The target was the mite group 2 allergen Gly d 2.02, from Glycyphagus domesticus: GKMKFKDCGKGEVTELDITDCSGDFCVIHRGKPLTLEAKFAANQDTTKATIKVLAKVAGTPIQVPGLETDGCKFVKCPIKKGDPIDFKYTTTVPAILPKVKAEVTAELVGDHGVLACGRFGRQVE

The starting binder was an antibody Fv: VH: QVQLVQSGAEVKKPGASVKVSCKASGYTFTKYNIHWVRQAPGQGLEWIGYIFLGIGYTYYNQKFKNRVTMTRDTSTSTAYMELSRLRSEDTAVYYCARVLSIDDSEPSAFAIWGQGTTLTVSS VL: DIQMTQSPSSLSASVGDRVTITCKASQSLYFDRINYLNWYQQKPGKAPKLLIYAASSLQSGVPSRFSGSGSGTDFTLTISPVQAEDFATYYCQQLLYQPATFGAGTKLELK

The predicted pose of the binder on its target:
Amino acid sequence: GKMKFKDCGKGEVTELDITDCSGDFCVIHRGKPLTLEAKFAANQDTTKATIKVLAKVAGTPIQVPGLETDGCKFVKCPIKKGDPIDFKYTTTVPAILPKVKAEVTAELVGDHGVLACGRFGRQVE
Amino acid sequence: QVQLVQSGAEVKKPGASVKVSCKASGYTFTKYNIHWVRQAPGQGLEWIGYIFLGIGYTYYNQKFKNRVTMTRDTSTSTAYMELSRLRSEDTAVYYCARVLSIDDSEPSAFAIWGQGTTLTVSS
Amino acid sequence: DIQMTQSPSSLSASVGDRVTITCKASQSLYFDRINYLNWYQQKPGKAPKLLIYAASSLQSGVPSRFSGSGSGTDFTLTISPVQAEDFATYYCQQLLYQPATFGAGTKLELK
Repeated sequence: GKMKFKDCGKGEVTELDITDCSGDFCVIHRGKPLTLEAKFAANQDTTKATIKVLAKVAGTPIQVPGLETDGCKFVKCPIKKGDPIDFKYTTTVPAILPKVKAEVTAELVGDHGVLACGRFGRQVE
Repeated sequence: QVQLVQSGAEVKKPGASVKVSCKASGYTFTKYNIHWVRQAPGQGLEWIGYIFLGIGYTYYNQKFKNRVTMTRDTSTSTAYMELSRLRSEDTAVYYCARVLSIDDSEPSAFAIWGQGTTLTVSS
Repeated sequence: DIQMTQSPSSLSASVGDRVTITCKASQSLYFDRINYLNWYQQKPGKAPKLLIYAASSLQSGVPSRFSGSGSGTDFTLTISPVQAEDFATYYCQQLLYQPATFGAGTKLELK
């Protein structure tokens, strides 16, 4: 469902939807599929779009292992400035993740910097 | 006032194991992690891994994965690192370290270090 | 693993000099407006001491003659003016990707 999120870009993202989640916080289950959908207008021309996801747990940054980082598998590249983007990312939550609560930051990065960025809370179960 | 105090120097033979302790004081132990770093004589710093002290979750540098175990005792605020099947190249000073802050708005860095534990592995 | 390349491996300086040390990461360390690059000083027989975090933020209790700059993959530690107590080994370190990695170190020696 629709999520509340904190902007960490320049307001590009207008909507964030995560399966089986709503509001400020999302419980995700290890080994289960998760679909994230973000809507934004492209702020640059870019030939690539790199997915970066980070959480901090007890002051230690954690990269989420096994996630696809090539955003061009989920949107058509190259992207032109002004293109409306419906970025839909599906993954299986890795079973190796620690069972913790964290604020997750997700970025999509193009040739000239951040295309989109958002923060939201999650608990891995 | 925040301190990490490590166990004393160890001398071991090849094939043995060592267990180094790191006692924390001056803060809420279970809210943080402990990282372990070693330094061979005349060499640079090498990261071994960390333990999340609240839940016991560990992540090890693959170089050490089959030989290292990190544990903790929350009742004594003490973290432990055990290294098995020791070789002469494991001769090093072993450090525990804690990050600057658990606040997600703060950068991450090793601000608090134990004094180091010297391990000598010789036949 | 992220490679951290420090340069030079050693240098000699006099008290009063300006010294620069560089660190290059094999991937960008910039994420969500933070550069995850730290600088440590280490004297013989002592634990490392944090000097600079987030590329340019000075740790509490560290003299202002130490400064850090750079972003992304290229970073610089500057000591100006060098003091007698600054002769030590300096390490850069990334703490964004696992495993955490350090540069090989730069030994600053009295000329």

Numbering runs sequentially along each chain, not by an antibody scheme. All structures and binding outcomes here were computed, and none was measured.

The site centered on a target loop running from V57 to Q63. The heavy chain surrounded T60 in that loop and reached a neighboring target loop at I96, P98 and V100. The light chain lay across target strand residues K52, L54, T105, E107 and R119. Both chains met target K56 and P61. Each candidate was made from the best design so far, the incumbent, and compared with it.

Swapped into the starting design, L to W at light-chain position 95 boosted predicted binding. In this CDR-L3 position, leucine had only grazed target P61, whereas tryptophan packed against it. A broad aromatic face suits a proline ring, which probably explained the gain, even though light-chain Y36 lost its packing with target P61 and light-chain Y97 with target Q63. This candidate became the incumbent.

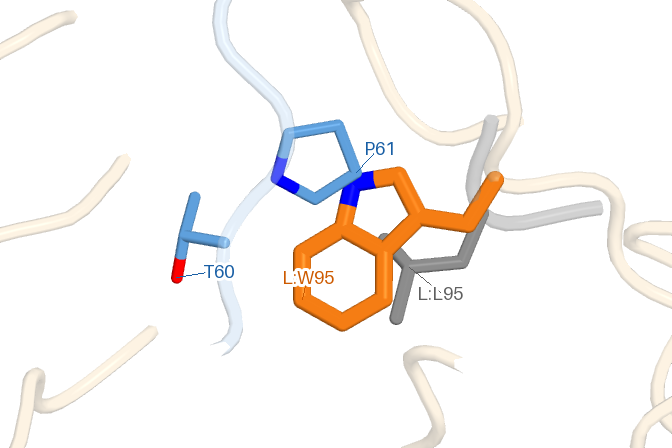
L to W at light-chain position 95, with the old side chain gray, the new one orange, and target T60 and P61 blue. Dashes in these pictures mark polar contacts in a single prediction; the discussion ignores those that don't recur across predictions.

Carrying I to P at heavy-chain position 102 and W to L at light-chain position 95, the next candidate was predicted to be a weaker binder than the incumbent. The CDR-H3 proline kept isoleucine's contact with target A58 and added a backbone hydrogen bond to target G59, but the leucine hardly reached target P61. Losing the tryptophan's packing was a plausible cause, although the proline's own effect could not be separated.

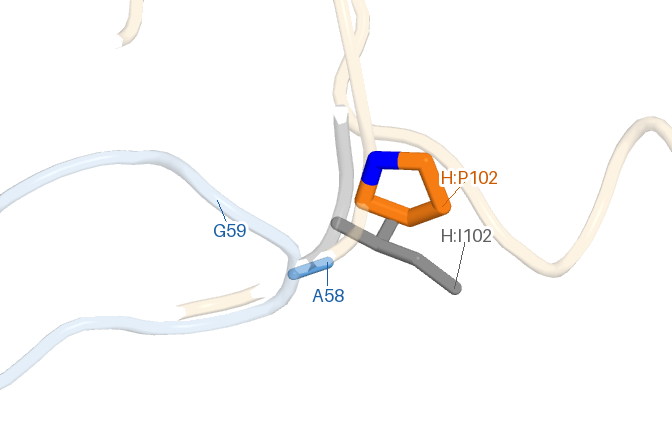
I to P at heavy-chain position 102, beside target A58 and G59.

When N to F at heavy-chain position 33 was modeled, the stability of the complex was essentially unaffected. The CDR-H1 asparagine had hydrogen-bonded to target T60 and the backbone of target V57. Phenylalanine instead lay against both residues and target A58. The added nonpolar contact may have roughly repaid the lost bonds, and the asparagine stayed.

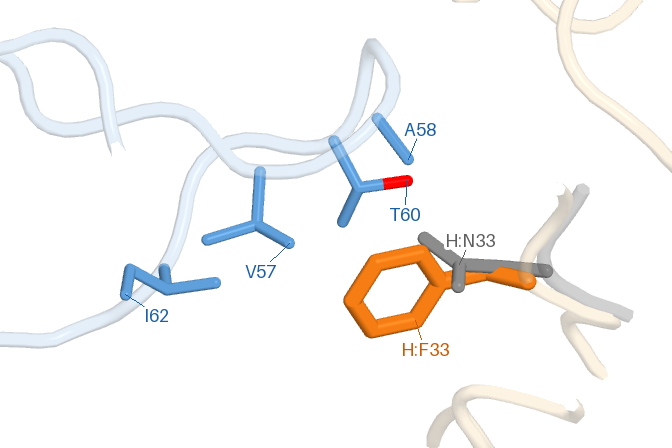
N to F at heavy-chain position 33, among target V57, A58, T60 and I62.

Set against the incumbent, D to N at light-chain position 32 produced a tie in predicted binding. Either residue in this CDR-L1 position touched target T105 and bonded through its backbone to target E107. Removing the charge ended a salt bridge with target R119, but also relieved a close approach to the negative E107. The two effects may have canceled, and the aspartate was kept.

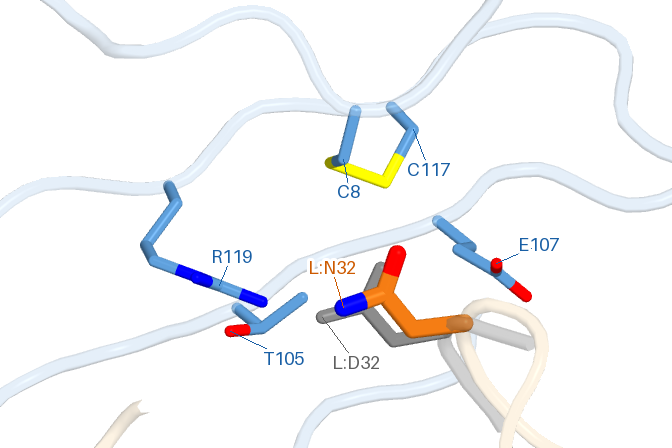
D to N at light-chain position 32, near target T105, E107 and R119.

As long as it included R to W at light-chain position 33 and L to M at light-chain position 96, the binder was expected to underperform the incumbent. Arginine had bonded to the target backbone at C8 and G9; tryptophan kept only the C8 bond and leaned on target K10. In CDR-L3, leucine's packing against target L54 gave way to glancing contacts from methionine. Either loss could have mattered, and neither substitution was kept.

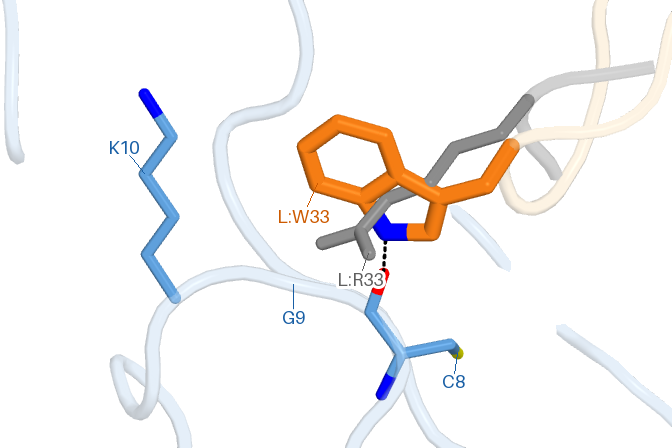
R to W at light-chain position 33, beside target C8, G9 and K10.

After N to L at heavy-chain position 33, the modeled binder held the target slightly more loosely than the incumbent did. Leucine gave up the hydrogen bonds to target V57 and T60 and packed only against T60. Phenylalanine had covered more of the loop and broken even, so a nonpolar residue here apparently needed broad contact to make up for asparagine's bonds.

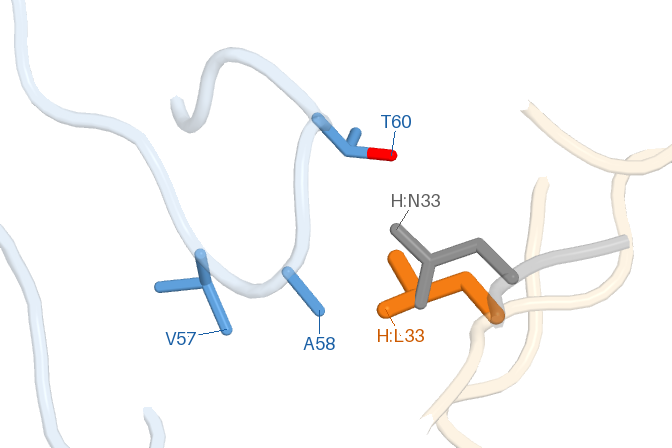
N to L at heavy-chain position 33, with target V57, A58 and T60.

Introduced together, I to T at heavy-chain position 102 and Y to R at light-chain position 36 slightly improved predicted binding. Threonine rested on target A58 as isoleucine had. The CDR-L1 arginine retained tyrosine's contact with target L54, but lost the packing against target K56 and put a positive charge near that lysine. These direct contacts did not explain the gain. New hydrogen bonds from heavy-chain N33 and D104 to the target A58 backbone may have helped. Both substitutions entered the incumbent, with their separate effects unknown.

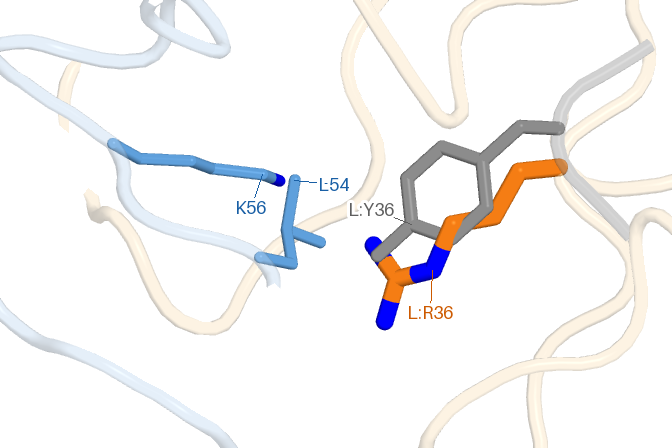
Y to R at light-chain position 36, next to target L54 and K56.

With S to W at light-chain position 28, the candidate was predicted to bind no differently from the incumbent. The CDR-L1 serine had made no lasting contact, and even tryptophan only brushed target K52. Extra bulk seemed to offer little at the rim of the interface, and the serine remained.

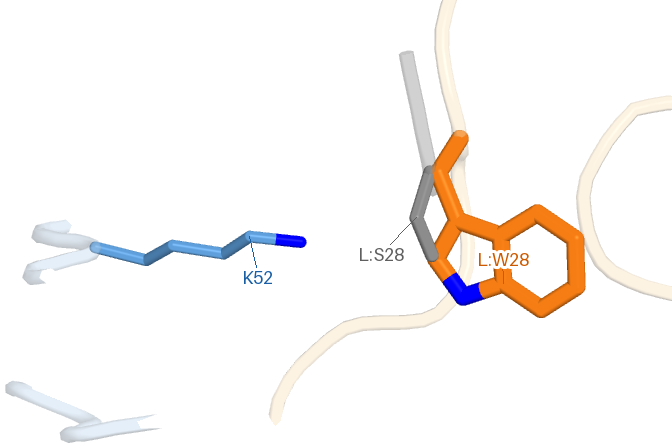
S to W at light-chain position 28, near target K52.

When W to L at light-chain position 95 and Q to P at light-chain position 98 were modeled, the complex was slightly destabilized. Glutamine had packed against target P61 and I62 and bonded to the P61 backbone. Proline, which has no hydrogen-bond donor, lost that bond but extended the packing to target Q63. Leucine still met target P61, though with a smaller side chain than tryptophan. The cost could have come from either CDR-L3 substitution, and the incumbent stood.

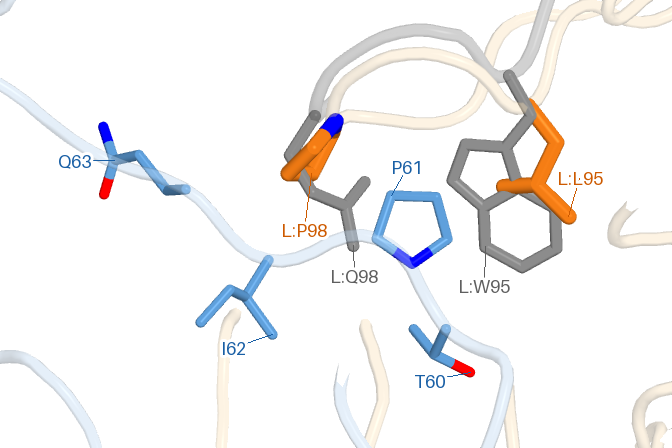
Q to P at light-chain position 98 and W to L at light-chain position 95, along target T60, P61, I62 and Q63.

Compared with the incumbent, F to Y at heavy-chain position 52 plus D to I at heavy-chain position 104 came out even in computed binding. The CDR-H2 ring stayed on target V57 but exchanged target T60 and P98 for A58 and V100. In CDR-H3, isoleucine lost aspartate's bonds to the target backbone at A58 and G59, and lay against target K56, E103 and R119. One set of contacts seemed to replace another of similar worth, and the pair was dropped.

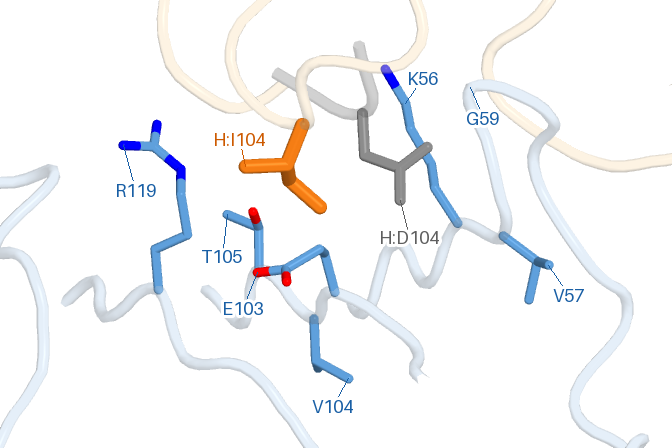
D to I at heavy-chain position 104, with target residues including K56, G59, E103 and R119.

With R to G at light-chain position 33 and W to L at light-chain position 95 included, the binder was expected to track the incumbent closely. Glycine lost the bonds to target C8 and G9, and leucine scarcely met target P61. Those losses did not account for a tie, though new bonds from heavy-chain D104 to target K56 and E103 may have compensated. The incumbent was retained, but its tryptophan evidently was not essential in every setting.

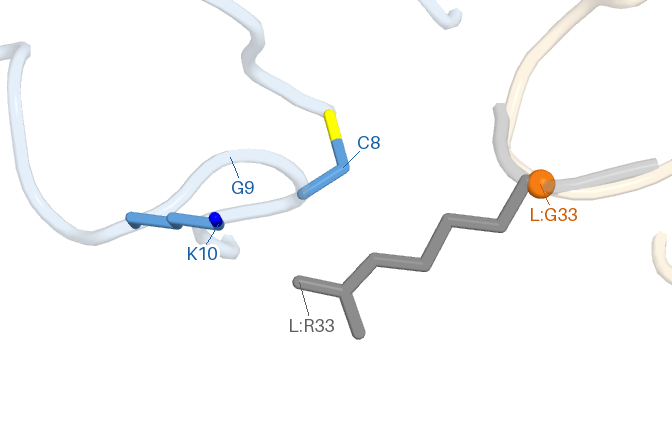
R to G at light-chain position 33, beside target C8, G9 and K10.

After E to G at heavy-chain position 106 and W to L at light-chain position 95, the modeled binder held on about as tightly as the incumbent. The CDR-H3 glutamate had bonded to target K56 through its backbone, which glycine could also do. Leucine again made only faint contact with target P61, and the contacts did not show clearly why the pair cost nothing. Neither substitution went forward.

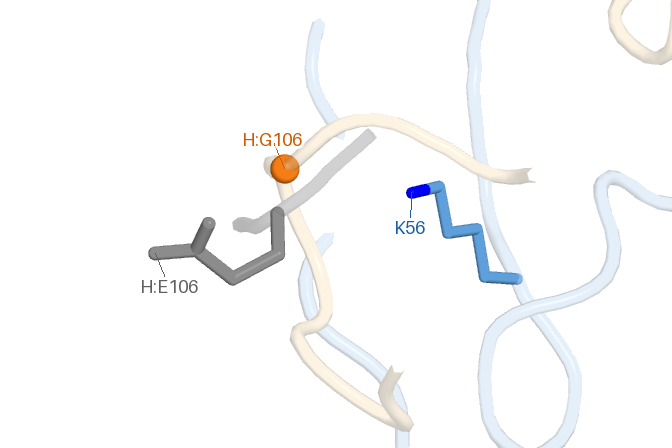
E to G at heavy-chain position 106, beside target K56.

Placed in the incumbent, Y to L at heavy-chain position 50 and Y to F at heavy-chain position 57 impaired predicted binding. Both lay in CDR-H2. Leucine largely lost the contact that tyrosine had made with target T60. Phenylalanine still rested on target P98 but, lacking a hydroxyl, could not bond to the target I96 backbone. That bond had also vanished in some candidates that tied, which hinted that the T60 packing mattered, but neither substitution was tested alone.

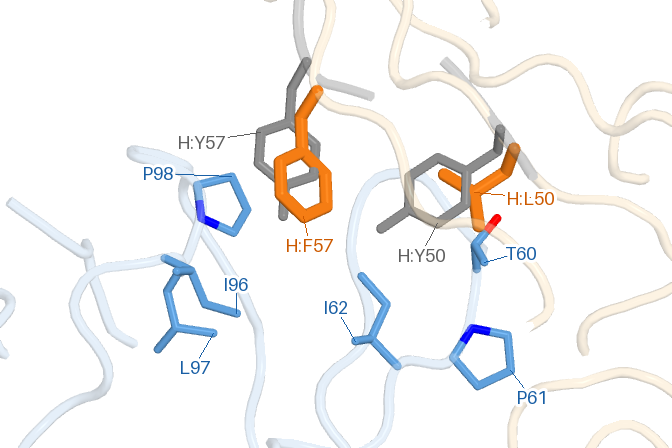
Y to F at heavy-chain position 57 and Y to L at heavy-chain position 50, with target residues including T60, I96 and P98.

Carrying D to N at heavy-chain position 104 and Q to P at light-chain position 98, the candidate was predicted to be a stronger binder than the incumbent. Asparagine preserved aspartate's bonds to the target backbone at A58 and G59, added hydrogen bonding with target K56, and packed against target E103. A neutral amide can both donate and accept, which probably suited exposed backbone beside an acidic residue. Proline again traded glutamine's bond to target P61 for packing that reached target Q63. Its earlier appearance had involved a different partner, so the credit could not be divided. Both substitutions were carried forward.

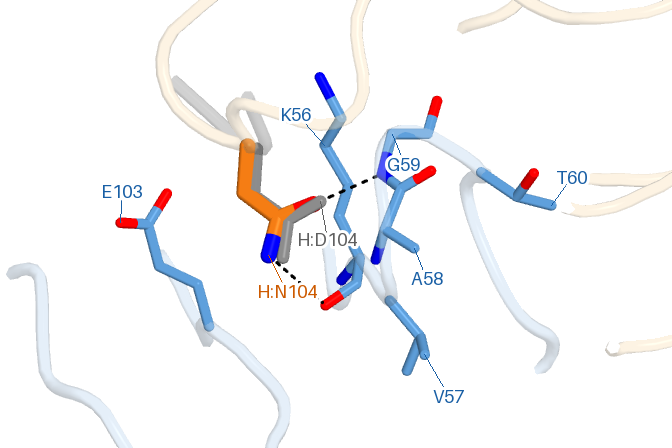
D to N at heavy-chain position 104, with target residues including K56, A58, G59 and E103.

When S to Q at heavy-chain position 108 was modeled, the complex was about as stable as before. Glutamine kept the CDR-H3 serine's bond to the target G59 backbone and its contact with target P61. It gained packing against G59 but lost the bond to target K56, while heavy-chain H35 let go of target T60. The longer side chain appeared to give up as much as it gained and was not adopted.

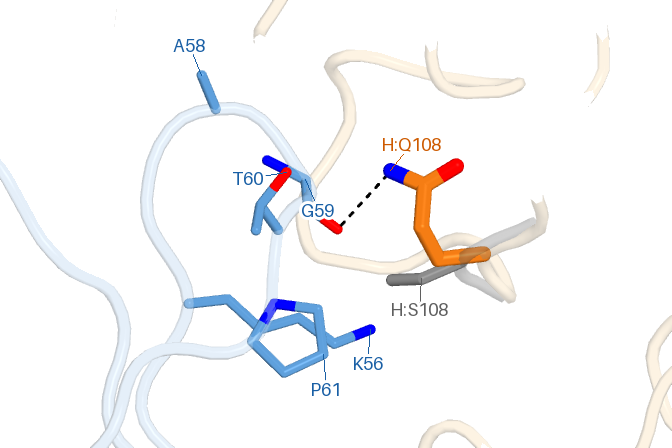
S to Q at heavy-chain position 108, near target K56, G59, T60 and P61.

Between Y to L at heavy-chain position 59 and the incumbent, a slight predicted advantage went to the incumbent. Both side chains touched target Q63 from CDR-H2, so the direct contact did not explain the difference. The cost may have been indirect, since heavy-chain F52 shifted off target T60 and P98 and onto target A58.

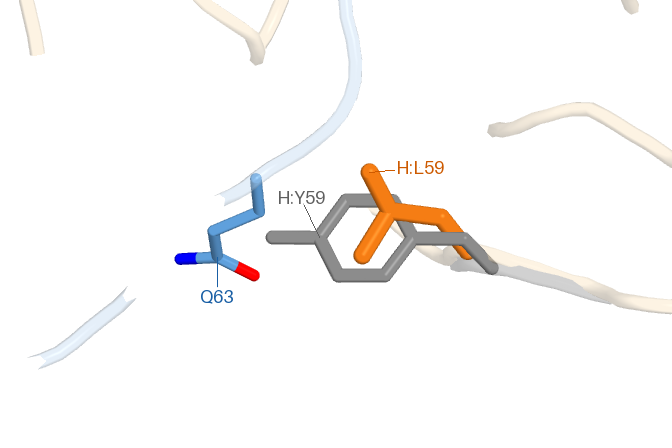
Y to L at heavy-chain position 59, beside target Q63.

With E to L at heavy-chain position 106 in place, the binder was expected to keep level with the incumbent. The backbone bond to target K56 survived, as it had with glycine, which suggested that this position worked mainly through its main chain. The glutamate stayed.

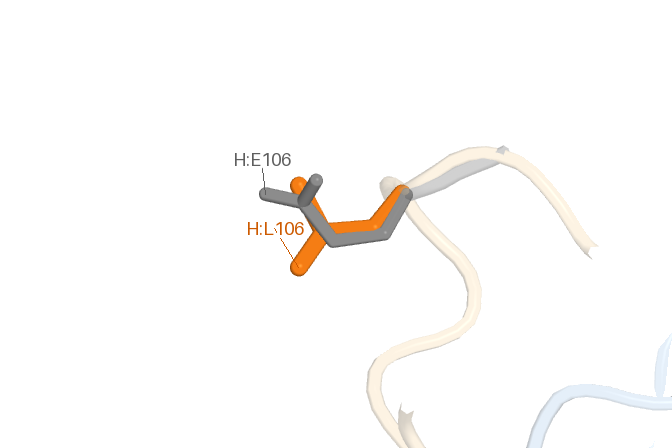
E to L at heavy-chain position 106, with no target residue close enough to be drawn.

The best design overall combined L to W at light-chain position 95, Y to R at light-chain position 36, Q to P at light-chain position 98, I to T at heavy-chain position 102 and D to N at heavy-chain position 104. It was predicted to bind far better than the starting design, and its interface was modeled with confidence.

Its sequence was: VH: QVQLVQSGAEVKKPGASVKVSCKASGYTFTKYNIHWVRQAPGQGLEWIGYIFLGIGYTYYNQKFKNRVTMTRDTSTSTAYMELSRLRSEDTAVYYCARVLSTDNSEPSAFAIWGQGTTLTVSS VL: DIQMTQSPSSLSASVGDRVTITCKASQSLYFDRINRLNWYQQKPGKAPKLLIYAASSLQSGVPSRFSGSGSGTDFTLTISPVQAEDFATYYCQQWLYPPATFGAGTKLELK

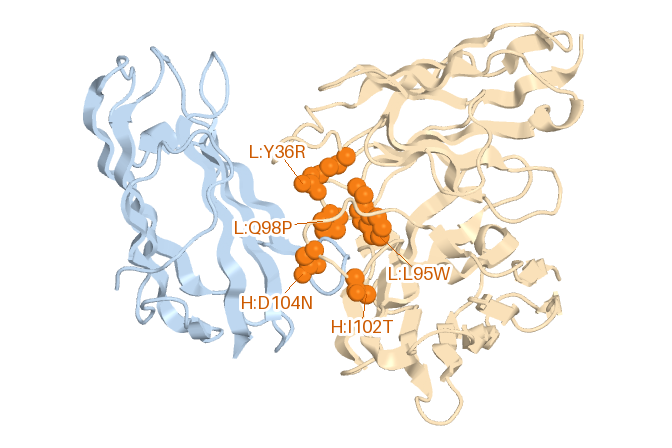
The whole final complex, with the target pale blue, the binder pale orange, and side chains that differ from the start as orange spheres.

The predictions favored a binder that enclosed the target's K56 to Q63 stretch with both rings and hydrogen bonds. Against target P61, they favored tryptophan at light-chain position 95, the only substitution to improve predicted binding on its own, although some later pairs lost it without penalty. Along the target backbone, they favored asparagine at heavy-chain position 104, paired with proline at light-chain position 98. Threonine at heavy-chain position 102 and arginine at light-chain position 36 brought a smaller joint gain.

Around target T60, the preferred design kept polar heavy-chain N33 and H35 and aromatic heavy-chain Y50 and F52, with heavy-chain Y57 and Y59 extending the surface to target P98 and Q63. On the target strands it kept light-chain F31 for broad packing, though no alternative was tried, and it accepted either aspartate or asparagine at light-chain position 32.

The predictions mildly disfavored leucine at heavy-chain position 33 or 59. They more plainly disfavored replacing heavy-chain Y50 and Y57 with leucine and phenylalanine, replacing light-chain R33 and L96 with tryptophan and methionine, or combining proline at heavy-chain position 102 with the loss of light-chain W95. They offered no reward for bulk at light-chain position 28 on the rim, or for a new side chain at heavy-chain position 106, where the backbone made the contact.